The ribosomal protein uL18 from the Patescibacteria group poses a problem of mixed chemistry. At this site, aromatic rings stand out from its beta strands, with polar groups and lysines around them. A binder has to cover the greasy rings while leaving their neighbours either water or a suitable partner.

The target sequence: MIKVYKSTQQRRQIAVRAKIRKNSTLPRLSVHRSLKFIYAQIIDDKSGNTLAYAFGKDPVEVGQKIAKLSLDAKIKQVVFDRGPYKYHGRIKKLADSARESGLTL

The starting design, a 68-residue minibinder: EREAVRILKKMVKDVAKRPKKKLVKQLITILKEAIKEIDDKEFKRIIKRYLKIVKKIKKNGKPMKVNL

Predicted starting complex, target first:
Amino acid sequence: MIKVYKSTQQRRQIAVRAKIRKNSTLPRLSVHRSLKFIYAQIIDDKSGNTLAYAFGKDPVEVGQKIAKLSLDAKIKQVVFDRGPYKYHGRIKKLADSARESGLTL
Amino acid sequence: EREAVRILKKMVKDVAKRPKKKLVKQLITILKEAIKEIDDKEFKRIIKRYLKIVKKIKKNGKPMKVNL
């Protein structure tokens, strides 16, 4: 079957997505934030199941909590999914805190 | 605070479909914390309703259809 070539941008996008899928066997640490709150989930993309939830105002506390819940579930390593947020501020504090609590991300 | 309610709604739907004991327990704790910290009275009322539903899911222990 002959594939129809797409634009240069589309080809780069496909290659980046293929590389991401290659590394996506680990559970995801998915984060969301609002003005007051930060939320974290550990998601197993293979099953589509959420494995743990954490929520709070303080990103350090949420990071500690989600790391503990993940380690209690025997999950030592996750892929950090910052969503549409930049890796700084509360998002960075959460990730750093989870890392300091023993979670590899 | 509308975003907080939206995220909590998704979590309630998730545990209703797959009521794992640990996740249901975690969500009950989260909903109680949110009730204490959210200022908007209407959003508080909605989250209190979610807490009631999740406690029912815990008691039932089986997948439940919920109307949120």
């Amino acid at each position: 079957m002959i594939k129809v070539y797409k634009s240069t941008q589309q080809r780069r996008q496909i290659a980046v997505r293929a590389k991401i899928r290659k590394n996506s066997t680990l559970p995801r640490l998915s984060v969301h934030r609002s003005l007051k709150f930060i939320y974290a989930q550990i998601i197993d993309d293979k099953s589509g199941n959420t494995l743990a939830y954490a929520f709070g105002k303080d990103p350090v506390e949420v990071g500690q909590k989600i790391a503990k819940l993940s380690l209690d579930a025997k999950i030592k390593q996750v892929v950090f999914d910052r969503g549409p947020y930049k890796y700084h501020g509360r998002i960075k504090k959460l990730a750093d805190s989870a890392r300091e609590s023993g979670l590899t991300l | 605070e509308r975003e907080a309610v939206r995220i909590l709604k998704k979590m309630v739907k998730d545990v209703a479909k797959r009521p794992k004991k640990k996740l249901v327990k975690q969500l009950i704790t989260i909903l109680k914390e949110a009730i204490k910290e959210i200022d908007d009275k209407e959003f508080k009322r909605i989250i209190k309703r979610y807490l009631k539903i999740v406690k029912k899911i815990k008691k039932n222990g089986k997948p439940m259809k919920v109307n949120l």

The binder's first two helices lay across the target's Phe37, Tyr39, Tyr53 and Phe55, and its acidic side chains paired with target Lys36 and Lys65. A script chose the swaps, all in the binder, and each candidate was built from and compared with the best design so far. Every structure and every effect on binding described here was computed rather than measured.

## Candidate 1: Larger and reshaped side chains

The first swaps were Ala4 to Val, Asp14 to Tyr and Ile30 to Leu. On the target, Ala4 had grazed Phe37 and Tyr39, Asp14 had hydrogen-bonded to Tyr53, and Ile30 had covered Tyr53, Ala54 and Phe55. The candidate was predicted to bind more weakly and was dropped. It could not be placed reliably on the target, so crowding by the larger residues is only a guess.

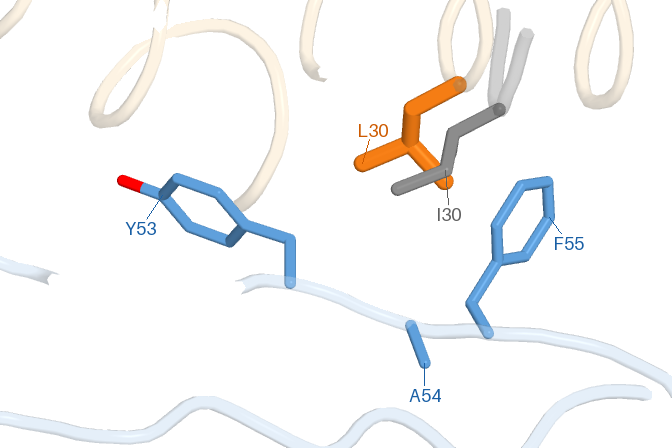
Ile30 to Leu beside target Tyr53, Ala54 and Phe55, with the old side chain gray, the new one orange and the target's residues blue. Only one of the repeated predictions is pictured each time, with dashes for its possible hydrogen bonds; the discussion ignores those that don't recur across predictions.

## Candidate 2: Trimming helix 2

Gln26 to Asn and Ile30 to Val came with Glu42 to Arg, outside the interface. Gln26 had hydrogen-bonded to the backbone of target Tyr53 and touched Leu69, while Ile30 lay over that same strand. The modelled interaction got stronger, and all three swaps were kept. Asn26 preserved the backbone bond, Val30 still met both rings, and Asn26 and binder Leu27 now rested against Tyr53. Shorter side chains may have let the helix settle more snugly.

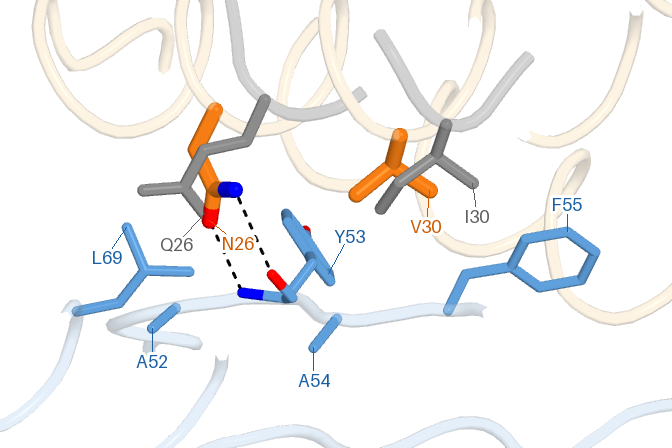
Ile30 to Val and Gln26 to Asn, with target Tyr53, Phe55 and Leu69.

## Candidate 3: Positions 7, 37 and 67

Next came Ile7 to Ala, Glu37 to Leu and Asn67 to His. Ile7 had touched target Tyr39, Glu37 had leaned on target Phe37 and formed a salt bridge with Lys57, and Asn67 had no lasting partner. Predicted to bind more tightly, this became the best design so far. Ala7 still reached Tyr39, and Leu37 spread across target Phe37, Phe55, Gly56 and Lys57. Covering this aromatic patch may have outweighed the lost salt bridge, though no swap was tested alone.

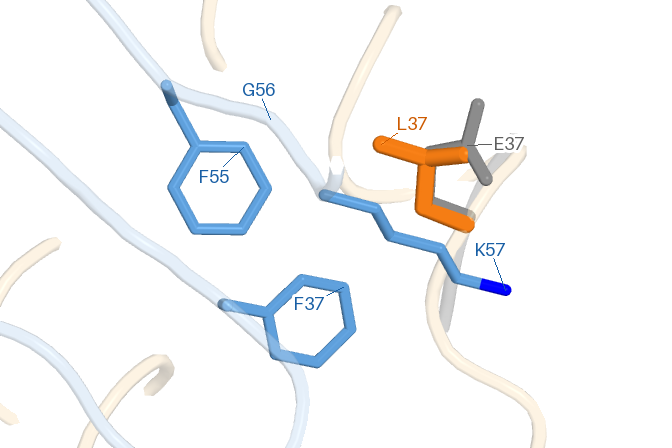
Glu37 to Leu among target Phe37, Phe55, Gly56 and Lys57.

## Candidate 4: A longer acid

Asp14 to Glu changed a residue that by now only brushed target Thr50 and Tyr53, while Phe43 to Gly and Lys52 to Arg lay off the interface in helix 3. The modelled interaction strengthened, and the swaps stayed. Glu14 hydrogen-bonded to both Thr50 and Tyr53, and binder Ala4 picked up target Phe37. The extra methylene probably gave the acid the reach it needed, although the other swaps may have contributed.

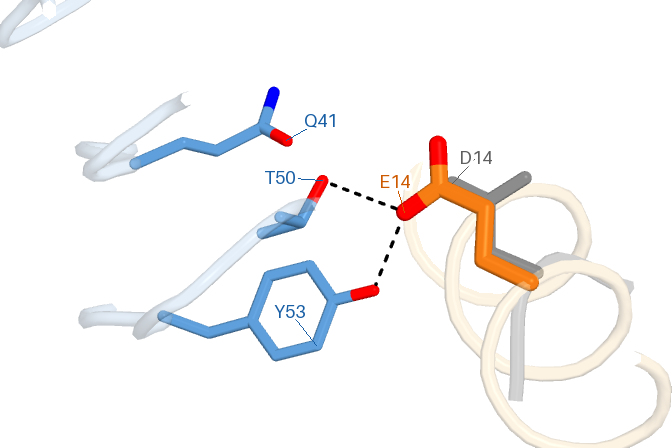
Asp14 to Glu, with target Gln41, Thr50 and Tyr53.

## Candidate 5: Two leucines

The swaps were Leu23 to Lys and Leu37 to Tyr. Leu23 had lain along the target strand from Thr50 to Tyr53, and Leu37 on the patch around Phe37 and Phe55. Predicted binding was far weaker, so both leucines stayed. Lys23 traded its broad contact for a hydrogen bond to the Thr50 backbone, Tyr37 touched only Gly56 and Lys57, and binder Glu1 lost its salt bridge to target Lys36. Poorer nonpolar packing is a likely cause.

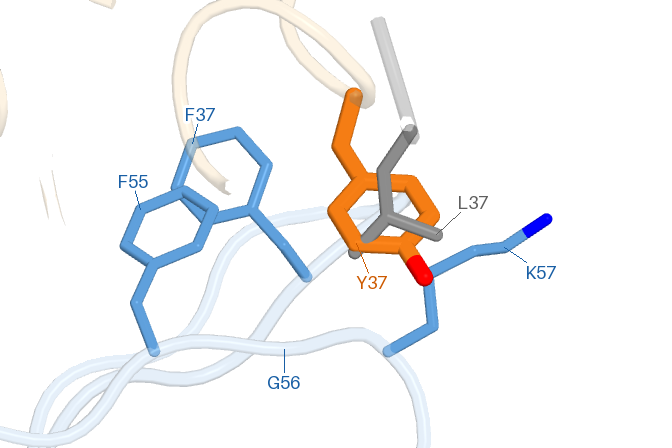
Leu37 to Tyr, with target Phe37, Phe55, Gly56 and Lys57.

## Candidate 6: Helix 1 and a loop

Lys17 to Ala altered a helix 1 residue with no regular target contact, and Ile38 to Met altered a loop residue resting on target Phe37. The pair was predicted to bind more tightly and was carried forward. Met38 touched the same ring, so the contacts leave the gain unexplained. Flexible methionine may simply have fitted it better.

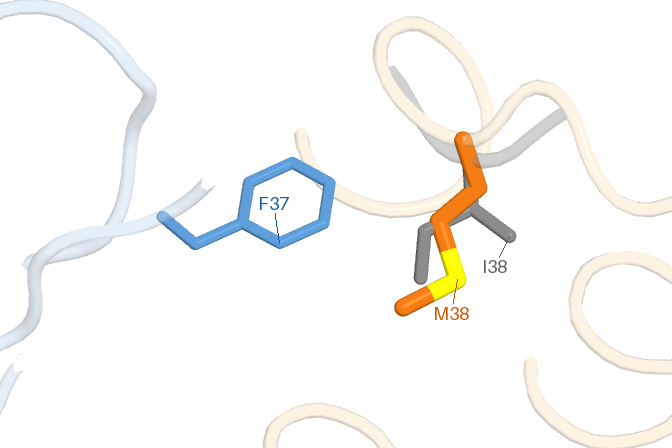
Ile38 to Met next to target Phe37.

## Candidate 7: The start of helix 2

Leu23 to Arg, Asn26 to Ser and Leu27 to Met replaced three residues gathered around target Tyr53, including the asparagine bonded to its backbone. The modelled interaction got much weaker, and the candidate was discarded. No trustworthy arrangement of the complex emerged. Plausibly, arginine's charge suited the strand poorly and serine was too short for the backbone bond.

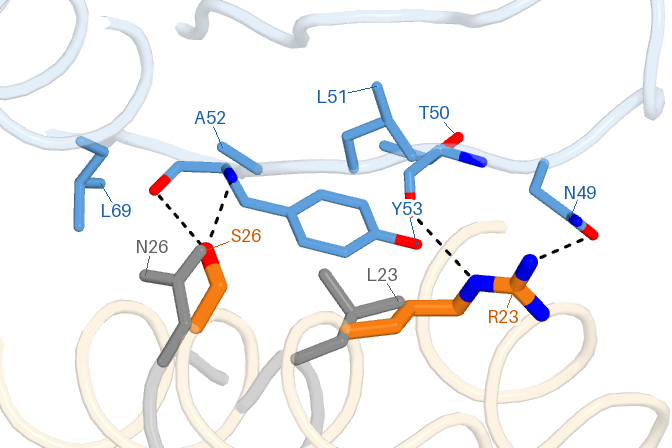
Leu23 to Arg and Asn26 to Ser, with target Asn49 through Tyr53 and Leu69.

## Candidate 8: Two changes of charge

Ala7 to Lys was paired with Glu33 to Gln. Ala7 had sat against target Tyr39, and Glu33 had formed a salt bridge with target Lys65. This candidate was predicted to bind more weakly and was set aside. Lys7 kept Tyr39 and hydrogen-bonded to target His32, while Gln33 lay against target Phe55. The new contacts perhaps failed to repay the lost charge pair.

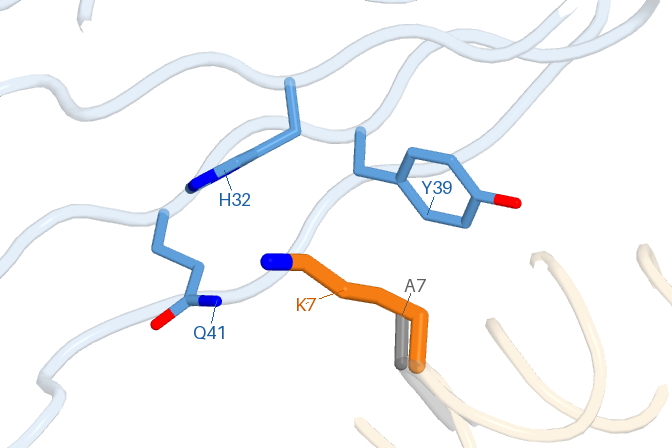
Ala7 to Lys near target His32, Tyr39 and Gln41.

## Candidate 9: Across both helices

This candidate combined Glu14 to Asp, Asn26 to Leu and Leu37 to Ala. On the target, Glu14 had bonded to Thr50 and Tyr53, Asn26 had bonded to the Tyr53 backbone, and Leu37 had touched Gly56 and Lys57. Predicted binding weakened sharply, and nothing was kept. The binder's position was too uncertain to read contacts. Still, aspartate has less reach, leucine's side chain cannot hydrogen-bond and alanine covers little, so each could have hurt.

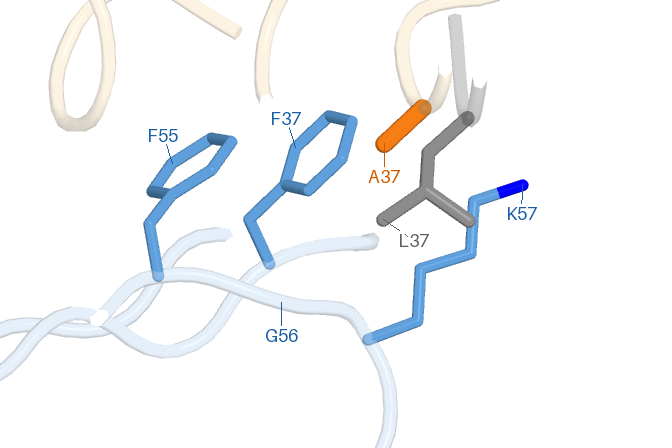
Leu37 to Ala, with target Phe37, Phe55, Gly56 and Lys57.

## Candidate 10: Branching and a histidine

The swaps were Leu8 to Val, Arg18 to His and Leu23 to Ile. Leu8 had touched target Phe55, Arg18 had hydrogen-bonded to target Asn49 and the Ser47 backbone, and Leu23 had covered its usual strand. The modelled interaction became far weaker, and the swaps were dropped. Ile23 kept the same partners, but Val8 lost Phe55 and His18 only skimmed Asn49, which suggests that the two shortened side chains fell out of reach.

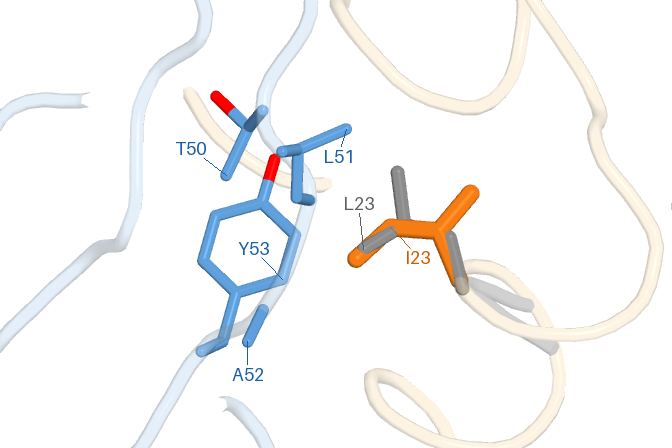
Leu23 to Ile along target Thr50, Leu51, Ala52 and Tyr53.

## Candidate 11: Added hydrophobic bulk

Glu1 to Leu joined Ala4 to Phe and Leu37 to Trp. On the target, Glu1 had formed a salt bridge with Lys36, Ala4 had nestled against Phe37 and Phe55, and Leu37 had met Gly56 and Lys57. The candidate was predicted to bind much more weakly and went no further. With no dependable model of the complex, the cause is uncertain. The big rings may not have fitted, and leucine could not replace the charge.

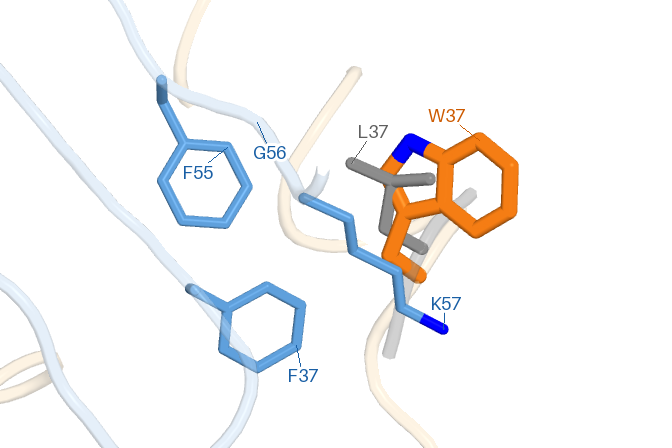
Leu37 to Trp, with target Phe37, Phe55, Gly56 and Lys57.

## Candidate 12: Charges on helix 1

Arg2 to Glu and Lys10 to Arg changed residues with no lasting hold on the target. The modelled interaction got stronger, making this the best design so far. Neither new residue engaged the target, but binder Glu1 gained a hydrogen bond to the backbone of target Lys36. The effect may have been indirect, since an acid near a helix's N-terminus tends to stabilize it.

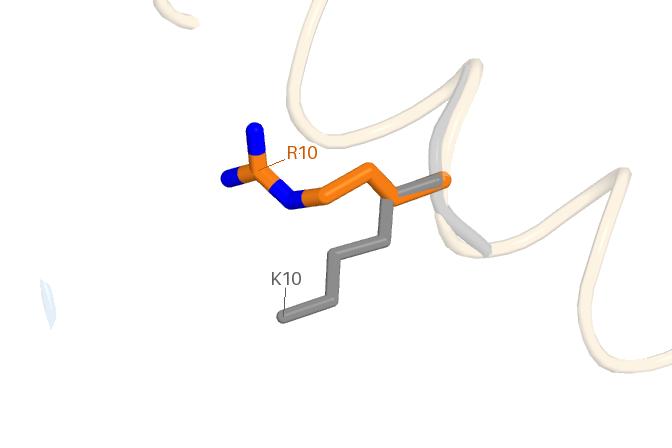
Lys10 to Arg, with no target residue close enough to draw.

## Candidate 13: Positions 24, 55 and 56

Val24 to Ala, in helix 2, came with Lys55 to Arg and Lys56 to Arg, in helix 3. None had consistently touched the target. Predicted binding was far weaker, and the candidate was rejected. The new residues also stayed clear, but binder Glu1 exchanged its hydrogen bonds to target Ser34 and Lys36 for a salt bridge. Binder Ala4 left target Phe55 and made a backbone hydrogen bond to Tyr39, suggesting that helix 1 had shifted.

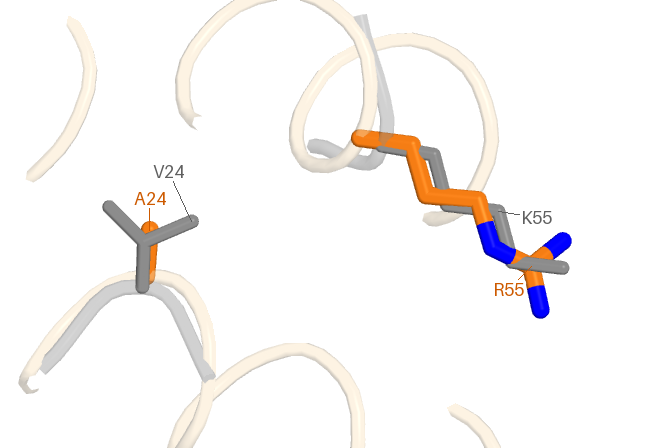
Val24 to Ala and Lys55 to Arg, with no target residue in range.

## Candidate 14: Positions 24 and 36

Val24 to Ala returned alongside binder Lys36 to Arg, another position off the interface. Again the modelled interaction got much weaker, and neither swap was kept. Binder Glu1 and Ala4 rearranged just as before. That makes the shared alanine the main suspect, perhaps because Val24 supported the binder's own fold.

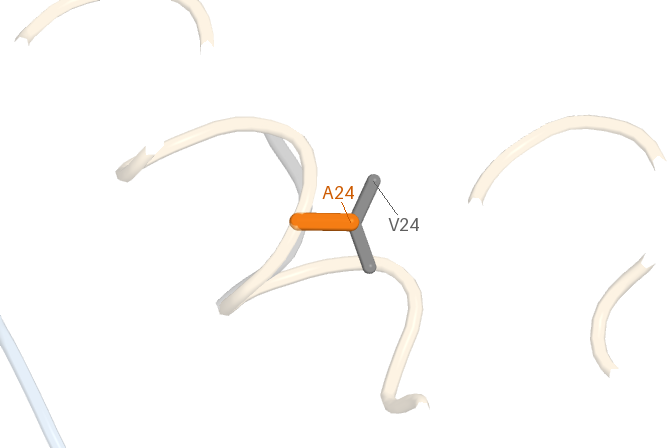
Val24 to Ala, with no target residue near enough to show.

## Candidate 15: Positions 13 and 59

Lys13 to Arg and Lys59 to Arg preserved the charge at two non-contacting positions in helices 1 and 3. The candidate was predicted to bind more weakly and was dropped. Neither arginine found a target partner, and binder Glu1 lost its hydrogen bonds to target Ser34 and Lys36, for no evident reason.

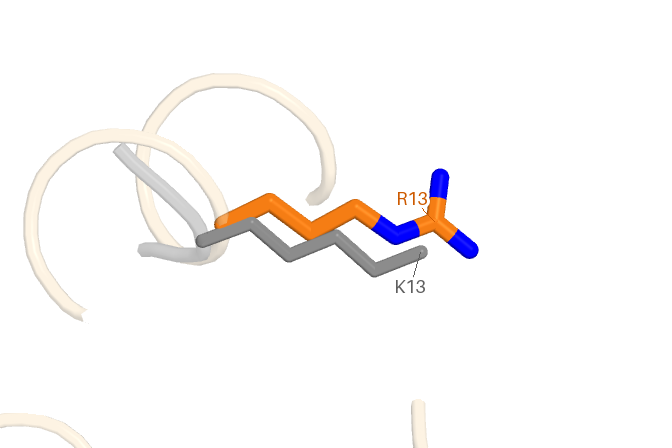
Lys13 to Arg, with no target residue close enough to draw.

## Candidate 16: Three lysines

Lys21 to Arg, Lys36 to Arg and Lys48 to Arg also involved binder residues that stood clear of the target. The modelled interaction weakened, so the lysines remained. Binder Met11 gained contact with target Tyr39, but Glu1 lost the same hydrogen bonds. The arginines made no stable target contacts that would explain this.

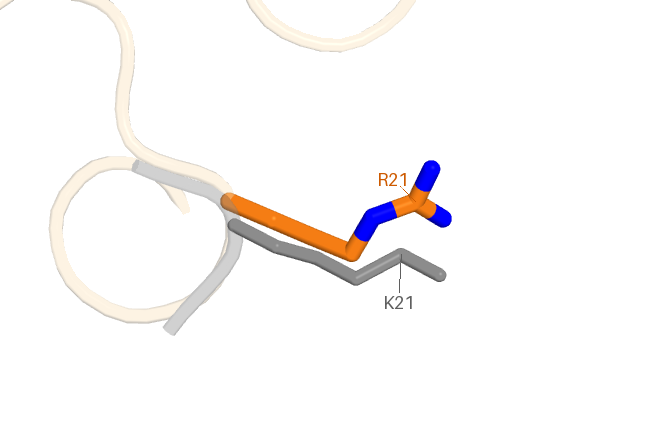
Lys21 to Arg, with no target residue in range.

## Candidate 17: Within helix 3

Lys41 to Pro and Val54 to Ala changed two residues without target partners. Predicted to bind far more weakly, the candidate was discarded. Binder Glu1 again gave up hydrogen bonds for a salt bridge to target Lys36, and binder Leu8 lost target Phe55. A rigid proline or a smaller hydrophobic residue may have changed how helix 3 braced the others.

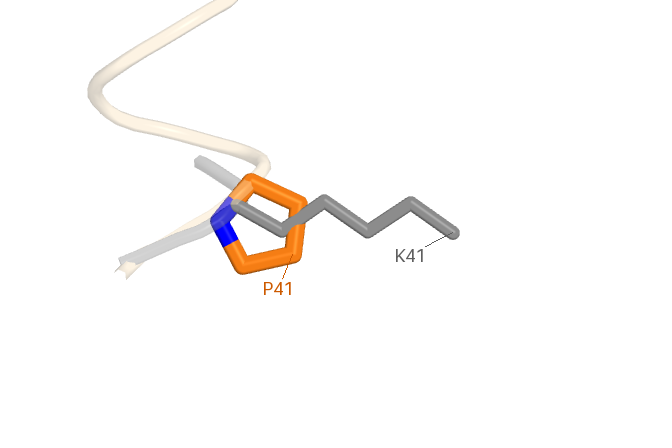
Lys41 to Pro, with no target residue near enough to show.

## Candidate 18: An arginine in each helix

Lys13 to Arg, Lys36 to Arg and Ile46 to Arg all lay outside the binder's contact surface. Predicted binding was essentially unchanged, and the best design so far stood. No contacts shifted. The first two swaps had appeared in candidates with weaker predicted binding, so neither seems harmful in every setting.

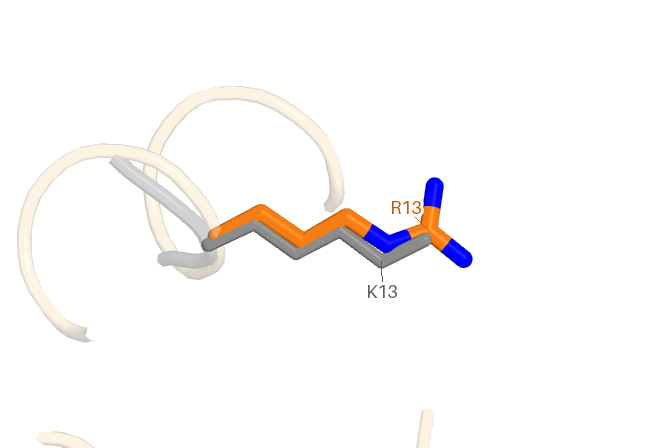
Lys13 to Arg, with no target residue in range.

## What the predictions favor

The overall best was candidate 12, which also carried the swaps from candidates 2, 3, 4 and 6. Its interface was modelled with confidence, and it was predicted to bind far more tightly than the starting design.

Its sequence: EEEAVRALKRMVKEVAARPKKKLVKNLITVLKEAIKLMDDKRGKRIIKRYLRIVKKIKKNGKPMKVHL

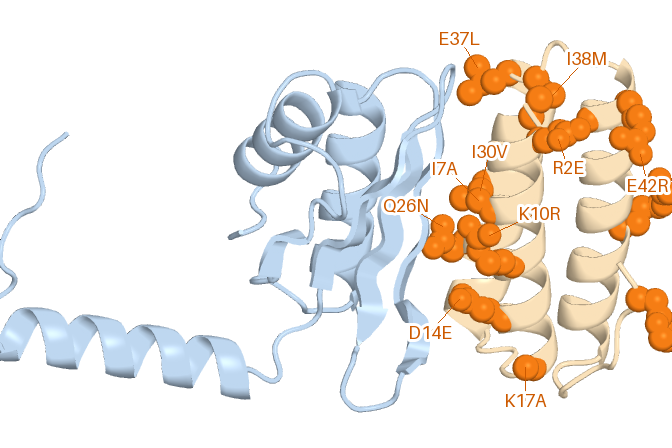
The final complex, with the target pale blue, the binder pale orange and the side chains that differ from the start as orange spheres.

The predictions favor small and medium nonpolar side chains over the target's rings. Binder Met11, Leu23, Leu27 and Val30 surrounded target Tyr53. Binder Ala4, Leu8, Val30 and Ala34 covered target Phe55, while Ala4, Leu37 and Met38 met target Phe37, and Ala7 sufficed at target Tyr39.

Around that center, they favor polar groups with enough reach: binder Glu14 for target Thr50 and Tyr53, Asn26 for the Tyr53 backbone, and Arg18 for target Asn49. Acids suited the rim, where binder Glu1 bonded to the target loop from Ser34 to Lys36, and Glu33 and Asp39 paired with target Lys65 and Lys36 respectively.

Because swaps came in groups, the warnings are inferences. The predictions argue against a positive charge at binder position 23, large rings at 4, 14 or 37, shorter side chains at 8, 18 or 37, and removing the acid at 33. They also favor keeping Val24 and treating helix 3 with care, since changes away from the interface could weaken the modelled interaction greatly.